# Side-chain swaps in a minibinder for FliW

The target is the flagellar assembly factor FliW from an unclassified Oribacterium.

Target sequence: MELQTKDYGSIEYEEEDLFFFPDGLFGFPEIKHFLPLCLNEQEDSTMLLLHGVENPSIAFVVLDPFSIEPNYAPRLTPEELGYLGAGSEAELSYYVTCALKNDYLDNTVNLKCPLVMNPANRRCMQVIMEDSPYDYRKSLREFASIGEE

Starting binder: SEKKKEANKILEEIRDNLKKFVKTDDEKEAKEYKKEILDLLIEAFKLAAGDKKVKKKIKSSHKKFYKKFSKNAKIFVLLILFDLKEIKLILKQ

Predicted starting complex, target first:
């Protein structure tokens, strides 16, 4: 199978490469399959570009939230765990969407609404952790600072 | 330390080139700023982590990887920001 992308050409893929969101993402319920493109070559995939298979003009940069917030502690409800077919949060993979701005100092990530994936079945959902202390718009401004610790 | 001060000067130069890169409409200038940013990153990693870790980074295709993804300016800038974060963490040790 091939997917035509705006910036990265034609990408060949197999069905098992897809992330499946039965209910889509917030604001995009009609896009249920995403093809991930790894944006870094490190041992873990800390940055992905997710292309919507149903509409490839829709794409999201997603990041590993633990690389941003090392103490990140996502909690899911029993219903969410059941939806994903998982027994615990430890079985799941987590990604957060990145809002890319013209001024890179204004880039943010949504730590409150992670995309959660069960790698055993590639089933995914976006959750809202209503009771968490995490921000919808956590600034990445500090990555550009110098001399601050 | 003297290496820490020198690395911080390079990080500032990277930030200055990033600002110029995002502002320019000239494709030739943008290409030159990207090249300068990548060269400065190599130098900063040498100062922070030494030549062995720089060679591993280069072999893992940092330049090749950034060249492939540099077509989207916002994604290129995001990749640079994460490298700056890594260099700062190494220097903080």
């Amino acid at each position: 199978m091939e997917l035509q992308t705006k910036d990265y050409g034609s990408i060949e893929y197999e069905e098992e490469d897809l992330f499946f969101f039965p209910d889509g993402l917030f604001g995009f319920p009609e896009i249920k399959h995403f093809l991930p493109l790894c944006l870094n070559e490190q041992e873990d995939s800390t940055m992905l570009l997710l292309h919507g298979v149903e509409n490839p003009s829709i794409a999201f940069v997603v990041l590993d939230p633990f690389s941003i917030e090392p103490n990140y502690a996502p909690r899911l409800t029993p219903e969410e765990l059941g939806y994903l077919g998982a027994g615990s949060e430890a079985e799941l993979s987590y990604y957060v969407t990145c809002a890319l701005k013209n001024d890179y100092l204004d880039n943010t990530v949504n730590l409150k609404c992670p995309l959660v994936m069960n790698p055993a079945n590639r089933r995914c959902m976006q959750v809202i952790m209503e009771d968490s202390p995490y921000d919808y718009r956590k600034s990445l401004r500090e990555f550009a600072s110098i001399g601050e610790e | 330390s003297e290496k820490k001060k020198e690395a911080n000067k390079i990080l500032e130069e990277i930030r200055d080139n990033l600002k110029k890169f995002v502002k320019t409409d000239d494709e030739k200038e943008a290409k030159e700023y990207k090249k300068e940013i990548l060269d400065l990153l190599i130098e900063a990693f040498k100062l922070a982590a030494g030549d062995k870790k720089v060679k591993k980074k280069i072999k893992s295709s940092h330049k090749k990887f950034y060249k492939k993804f540099s077509k989207n300016a916002k994604i290129f800038v995001l990749l640079i920001l994460f490298d700056l974060k890594e260099i700062k963490l190494i220097l903080k040790q």

Every structure and change in binding described here is a prediction, not a measurement.

## N8D, F65M, F69I and L78A

If you make these four swaps in the starting binder, predicted binding goes down. Originally, N8 rests against target I146, F65 against target L39, N40 and E41, and F69 against target Y8, L37 and L39. L78, on helix 4, nestles among target M47, C98 and L100. The mutant has no reliable pose. Trimming hydrophobic side chains plausibly costs packing, but no single swap can be blamed.

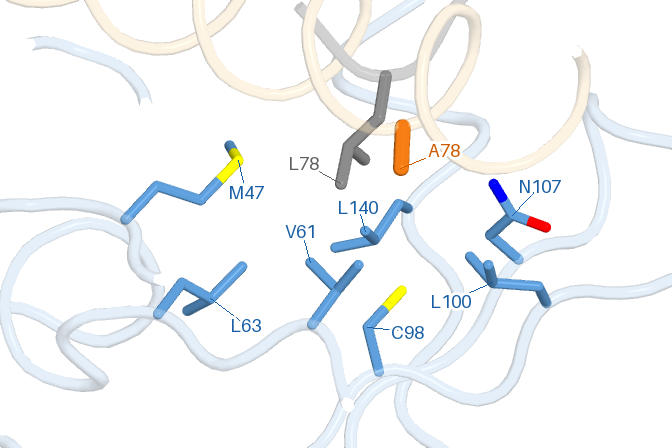
L78A near target M47, C98 and L100, with the old side chain gray, the new one orange and target residues blue. Throughout, dashed lines are the polar contacts of just the one model drawn; the text follows the consensus of the predictions, so the two can differ.

## K74F

The K74F mutant will presumably bind far more weakly than the working design, still the starting sequence. K74 lies along the target's L100–N102 loop and hydrogen-bonds to N102. Phenylalanine cannot make that bond, which may explain why the model finds no convincing placement.

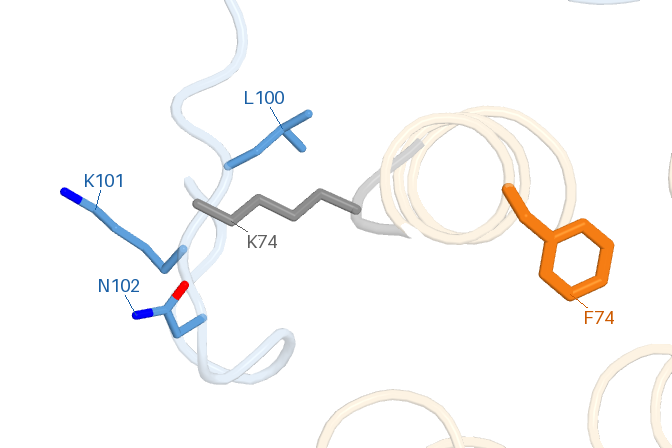
K74F overlaid on the earlier pose, beside target L100, K101 and N102.

## R15L

In the R15L mutant, predicted recognition of the target is better. On helix 1, R15 packs against target A144 and I146 and hydrogen-bonds to the A144 backbone. Leucine keeps the packing without the bond, and binder K88 also loses a hydrogen bond to target S145. This nonpolar patch seems to value a hydrophobic partner over those bonds. R15L enters the working design.

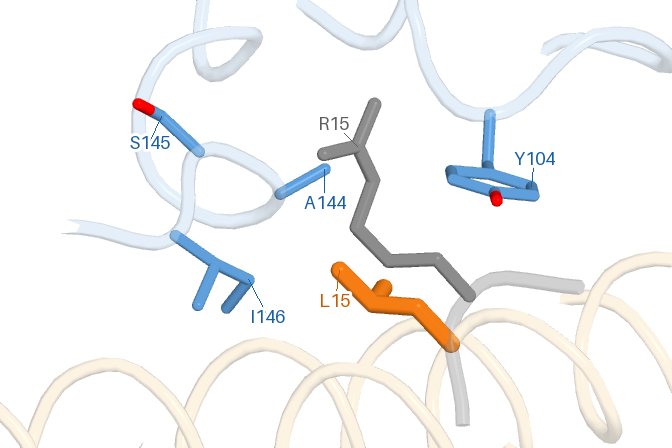
R15L beside target A144 and I146.

## N8W, F69I, K74V and F82W

Once these swaps are in, expected affinity is much lower. W8 adds target E148 to its I146 contact. W82 keeps target M47, L63 and F143, reaches S67 and I68, and hydrogen-bonds to T46. However, I69 loses the phenylalanine's contacts, and V74 retains only target L100. Binder L78 also leaves target C98 and L100, and binder K85 loses its bond to the target's S67 backbone. The new contacts apparently cannot repay these losses.

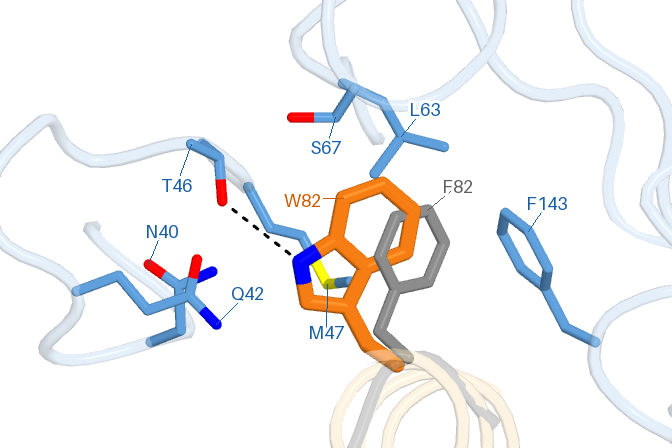
F82W among target T46, M47, L63, S67 and F143.

## S61A

S61A probably impairs binding severely. S61, on helix 3, only grazes target E41, yet the mutant has no dependable pose. So faint a contact does not explain the result.

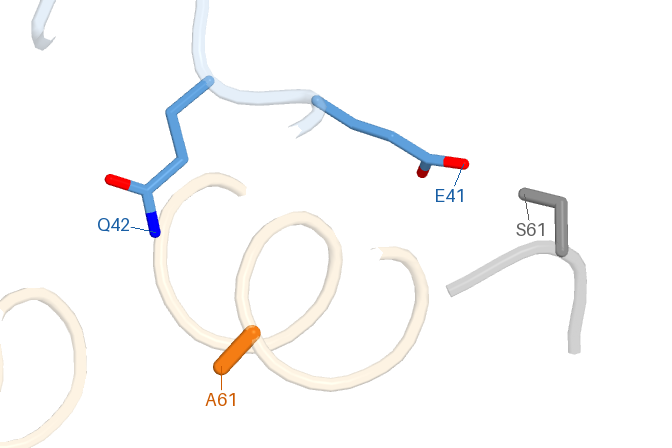
S61A overlaid on the earlier pose, near target E41 and Q42.

## V22Q, F69Y and V77L

Predicted binding by this mutant surpasses that of the working design. V22 simply leans on target Y104, whereas glutamine's amide lets Q22 hydrogen-bond to target D103 and the Y104 backbone. L77 keeps the valine's contact with Y104, while Y69 holds no lasting contact. Elsewhere, binder L81 gains target L140 and F143, K88 regains its bond to target S145, and K74 loses packing against target N102. The new polar bonds may help, but the credit is shared, and all three swaps are kept.

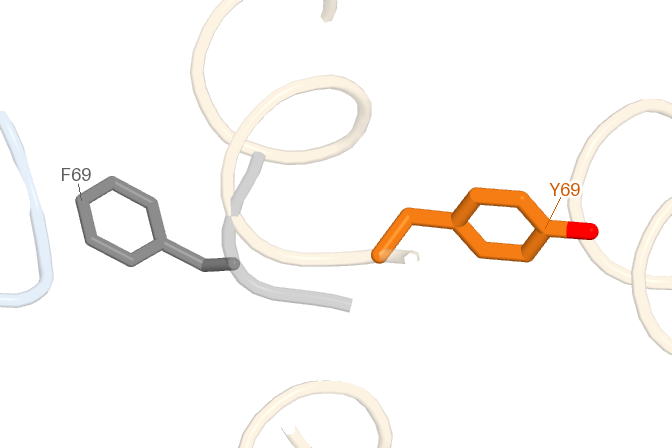
F69Y, with the old binder overlaid on the new pose and no target residue close enough to draw.

## Q22K, K68W, K74Y and K85L

Make these swaps, and modelled binding drops sharply. Q22 bonds to target D103 and Y104, K74 to target N102, and K85 to the target's S67 backbone, while K68 merely brushes target Y8. The mutant cannot be placed with confidence. Disturbing several hydrogen-bonding positions at once is a plausible cause.

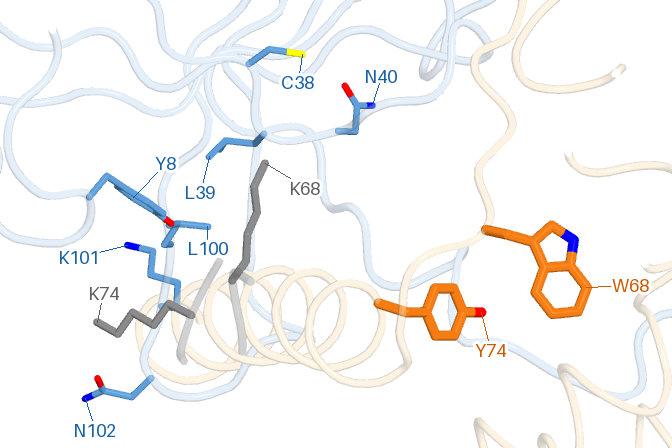
K74Y and K68W overlaid on the earlier pose, near target Y8, L39 and L100–N102.

## K4R, L11V, N72L and E86D

This mutant will presumably bind far more weakly than the working design, and its pose is uncertain. K4 hardly reaches target E149, and E86 sits near the like-charged target D44; both swaps preserve charge. L11V shortens a side chain resting on target I146, and N72L removes a loop residue's ability to hydrogen-bond with target D7. These two look more suspect, though neither is isolated.

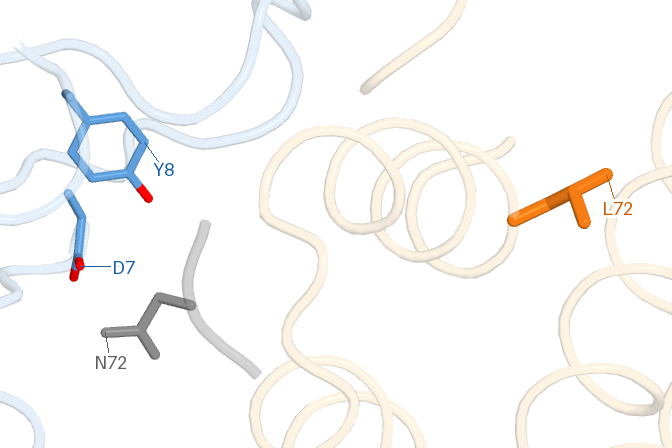
N72L overlaid on the earlier pose, beside target D7 and Y8.

## K57L, K71L, K74D and L78T

In this mutant, predicted recognition is much poorer, and no trustworthy pose emerges. K57L removes the charge behind a salt bridge to target D44, and K71L removes another beside target D7. K74D reverses the charge at the target's L100–N102 loop, while L78T offers a small polar group to hydrophobic target M47, C98 and L100. Any of these could contribute.

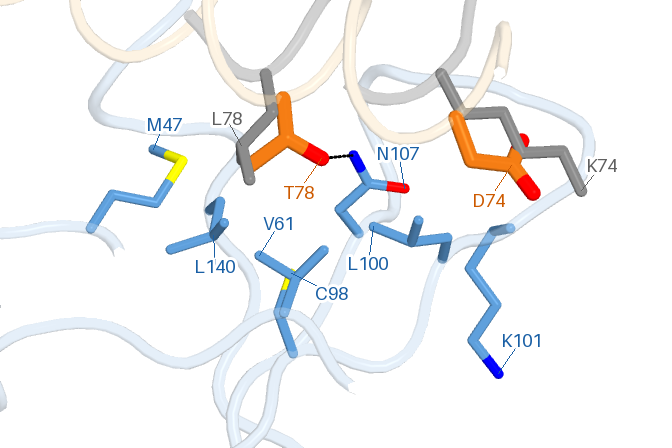
L78T and K74D near target M47, C98, L100 and K101.

## N72D

With N72D in the sequence, expected affinity is about unchanged. The asparagine's hydrogen bond to target D7 disappears, and the aspartate just skims target Y8. That bond therefore seems dispensable, at least when a small polar residue remains. The working design keeps N72.

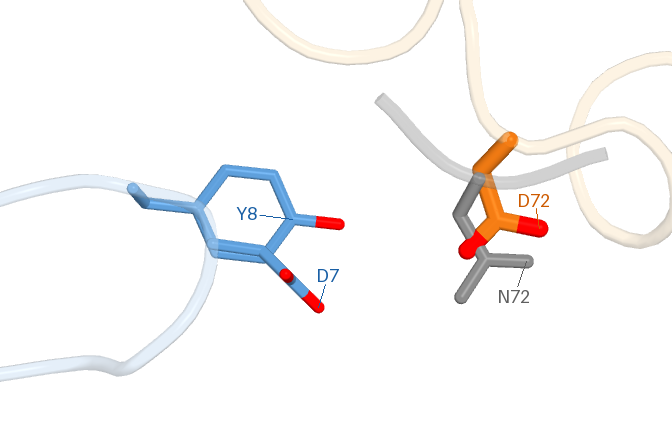
N72D beside target D7 and Y8.

## K85R

K85R probably makes little difference to binding. Like lysine, arginine on helix 4 hydrogen-bonds to the target's S67 backbone and lies against F143. Both offer a long stem and a positive, hydrogen-donating tip, so they appear interchangeable. The working design stays as it is.

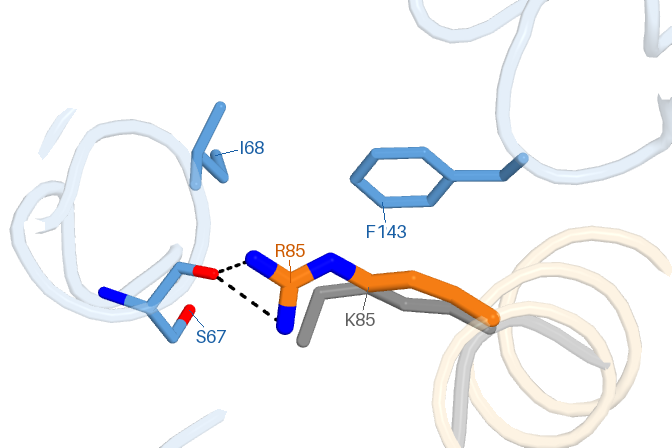
K85R beside target S67, I68 and F143.

## E12Y

Predicted binding by the E12Y mutant trails the working design badly. E12, on helix 1, rests against target I146, and with tyrosine the pose becomes unreliable. A ring might seem a good partner for isoleucine, so the contacts leave this result unexplained.

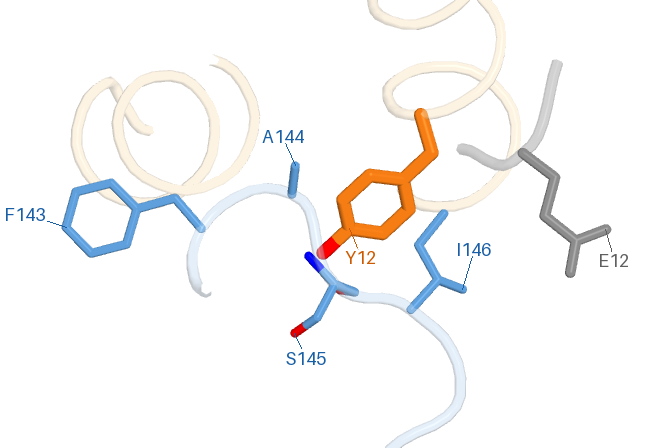
E12Y overlaid on the earlier pose, near target F143–I146.

## E12R, L15F and L18I

If you make these helix 1 swaps, predicted binding falls steeply. E12 and L15 cover target I146, L15 also meets target A144, and L18 meets target Y104. The mutant reverses a charge, adds a ring and moves a branch point, and it has no settled pose. This face may need a close fit, but the effects cannot be separated.

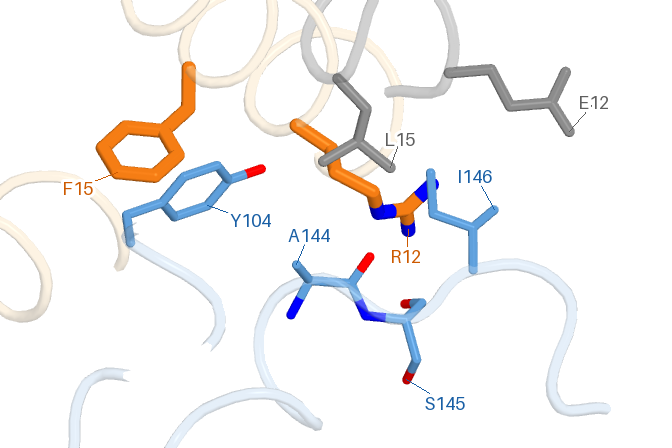
L15F and E12R overlaid on the earlier pose, near target Y104, A144 and I146.

## L84M

The L84M mutant is expected to bind much more weakly than the working design. L84, on helix 4, sits against target A144, whereas methionine makes only glancing contact with target Y104. The pose shifts, Q22 loses its bonds to target D103 and Y104, and K57 leaves target Q42. Leucine's branched shape may help seat the binder.

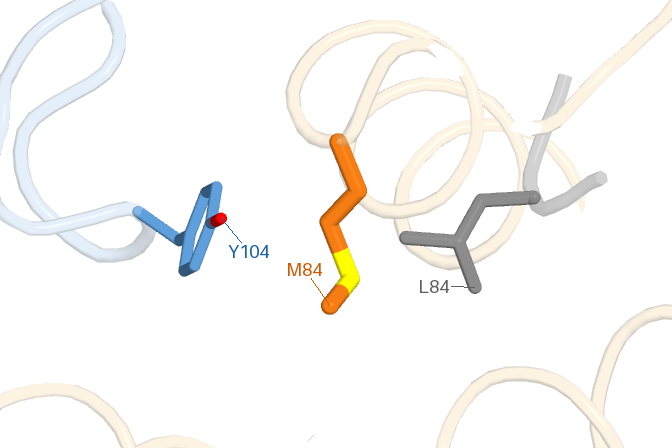
L84M near target Y104, with the old binder overlaid on the new pose.

## N72M

In the N72M mutant, modelled recognition is far poorer, with no credible pose. Methionine cannot replace the hydrogen bond to target D7, but aspartate loses that bond harmlessly. More likely, this binder loop prefers a small polar residue, which also fits the mutant containing N72L.

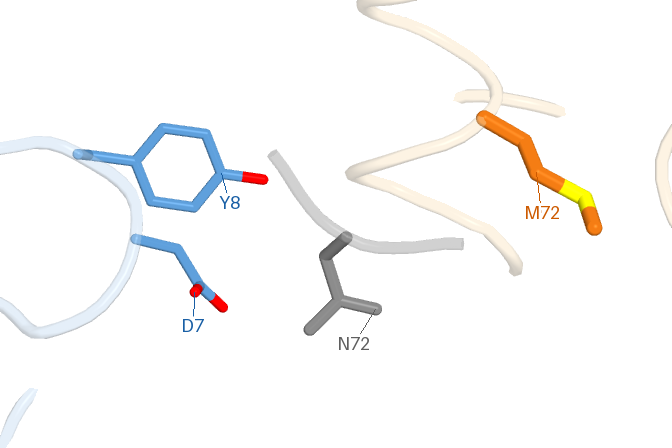
N72M overlaid on the earlier pose, beside target D7 and Y8.

## L18F

Once L18F is in, predicted affinity is much lower. Phenylalanine still meets target Y104, and binder L79 gains target L39. But Q22, a helical turn away, loses its contact with target D103 and its bond to the Y104 backbone. The larger ring may keep this neighbour from reaching its partners.

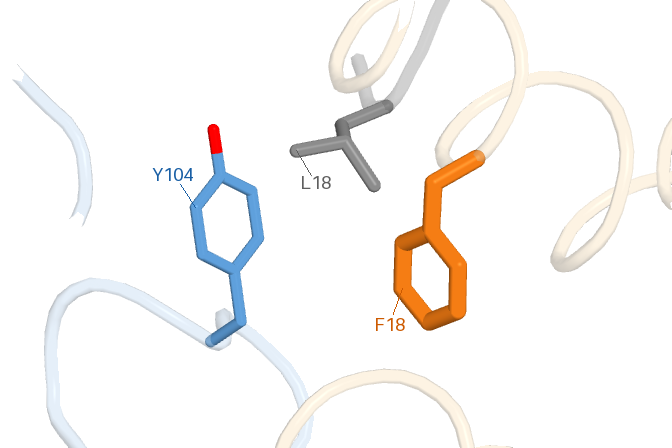
L18F beside target Y104.

## N8V

N8V probably weakens binding greatly. N8 lies against target I146, and valine leaves the binder without a well-defined pose. The contacts offer no explanation, although valine is generally unfavourable in helices.

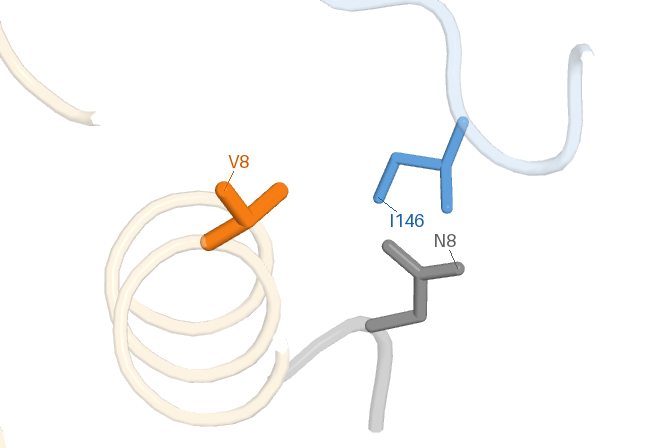
N8V overlaid on the earlier pose, beside target I146.

## S61A, F65R, L79F and K85R

Predicted binding by this mutant exceeds that of the working design. L79 contacts target M47, while the larger F79 spans both M47 and L39. R85 preserves the lysine's contacts. Positions 61 and 65, lacking stable contacts beforehand, now lightly touch target Q42 and target L39 and N40, respectively. Binder Y69 gains a backbone hydrogen bond to target Y8, although L15 leaves target A144, Q22 loses its bond to target D103, and K57 leaves target Q42.

Broader hydrophobic cover by F79 is a plausible contributor, but it is not isolated. S61A fares badly alone in an earlier background, so context seems to matter. All four swaps are kept.

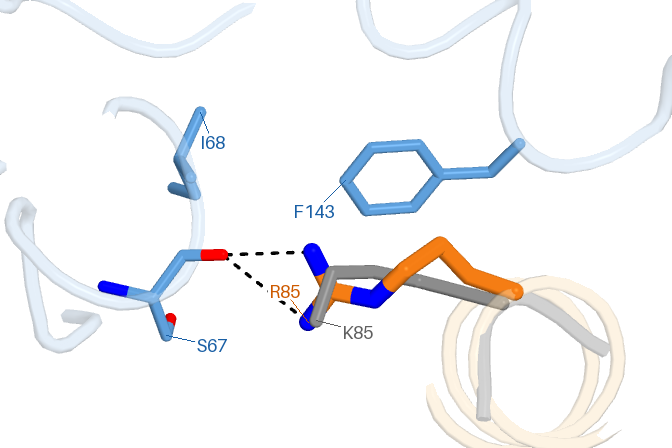
K85R beside target S67, I68 and F143.

## The final design

The best design carries R15L, V22Q, S61A, F65R, F69Y, V77L, L79F and K85R. It is predicted to bind far better than the start, with a confidently modelled interface.

Final binder: SEKKKEANKILEEILDNLKKFQKTDDEKEAKEYKKEILDLLIEAFKLAAGDKKVKKKIKSAHKKRYKKYSKNAKIFLLFILFDLREIKLILKQ

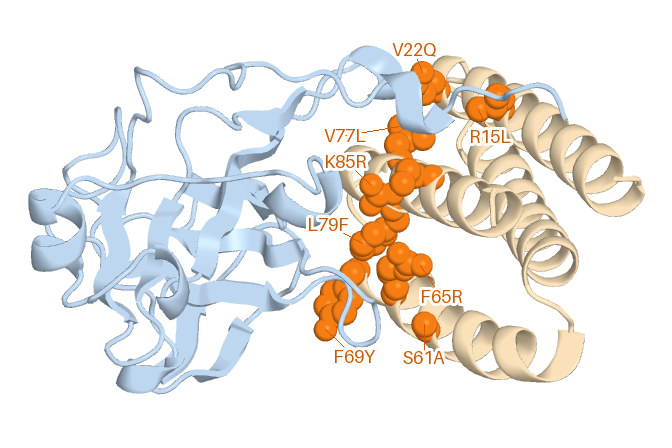
The final complex, with the target pale blue, the binder pale orange and the changed side chains as orange spheres.

## What FliW wants from a binder

The predictions favor a hydrophobic face on helix 4. Binder I75, L78, F79 and F82 cover target L39, M47, L63, C98 and L100, while L77, L81 and L84 meet target Y104, F143 and A144. Helix 1 adds L11 and L15 against target I146 and L18 against target Y104. On helix 3, Y69 covers target Y8, L37 and L39.

Around this core, the predictions favor hydrogen-bonding side chains: Q22 for the target's Y104 backbone, K74 for target N102, lysine or arginine at 85 for the target's S67 backbone, and K88 for target E142, F143 and S145. Binder K64 adds a salt bridge to target E41, and position 72 suits asparagine or aspartate.

They argue against aromatic rings at binder positions 12, 18 and 74, valine at 8, and methionine at 72 or 84. Added hydrophobicity is predicted to pay off at position 15, but near the polar contacts it often comes at a cost.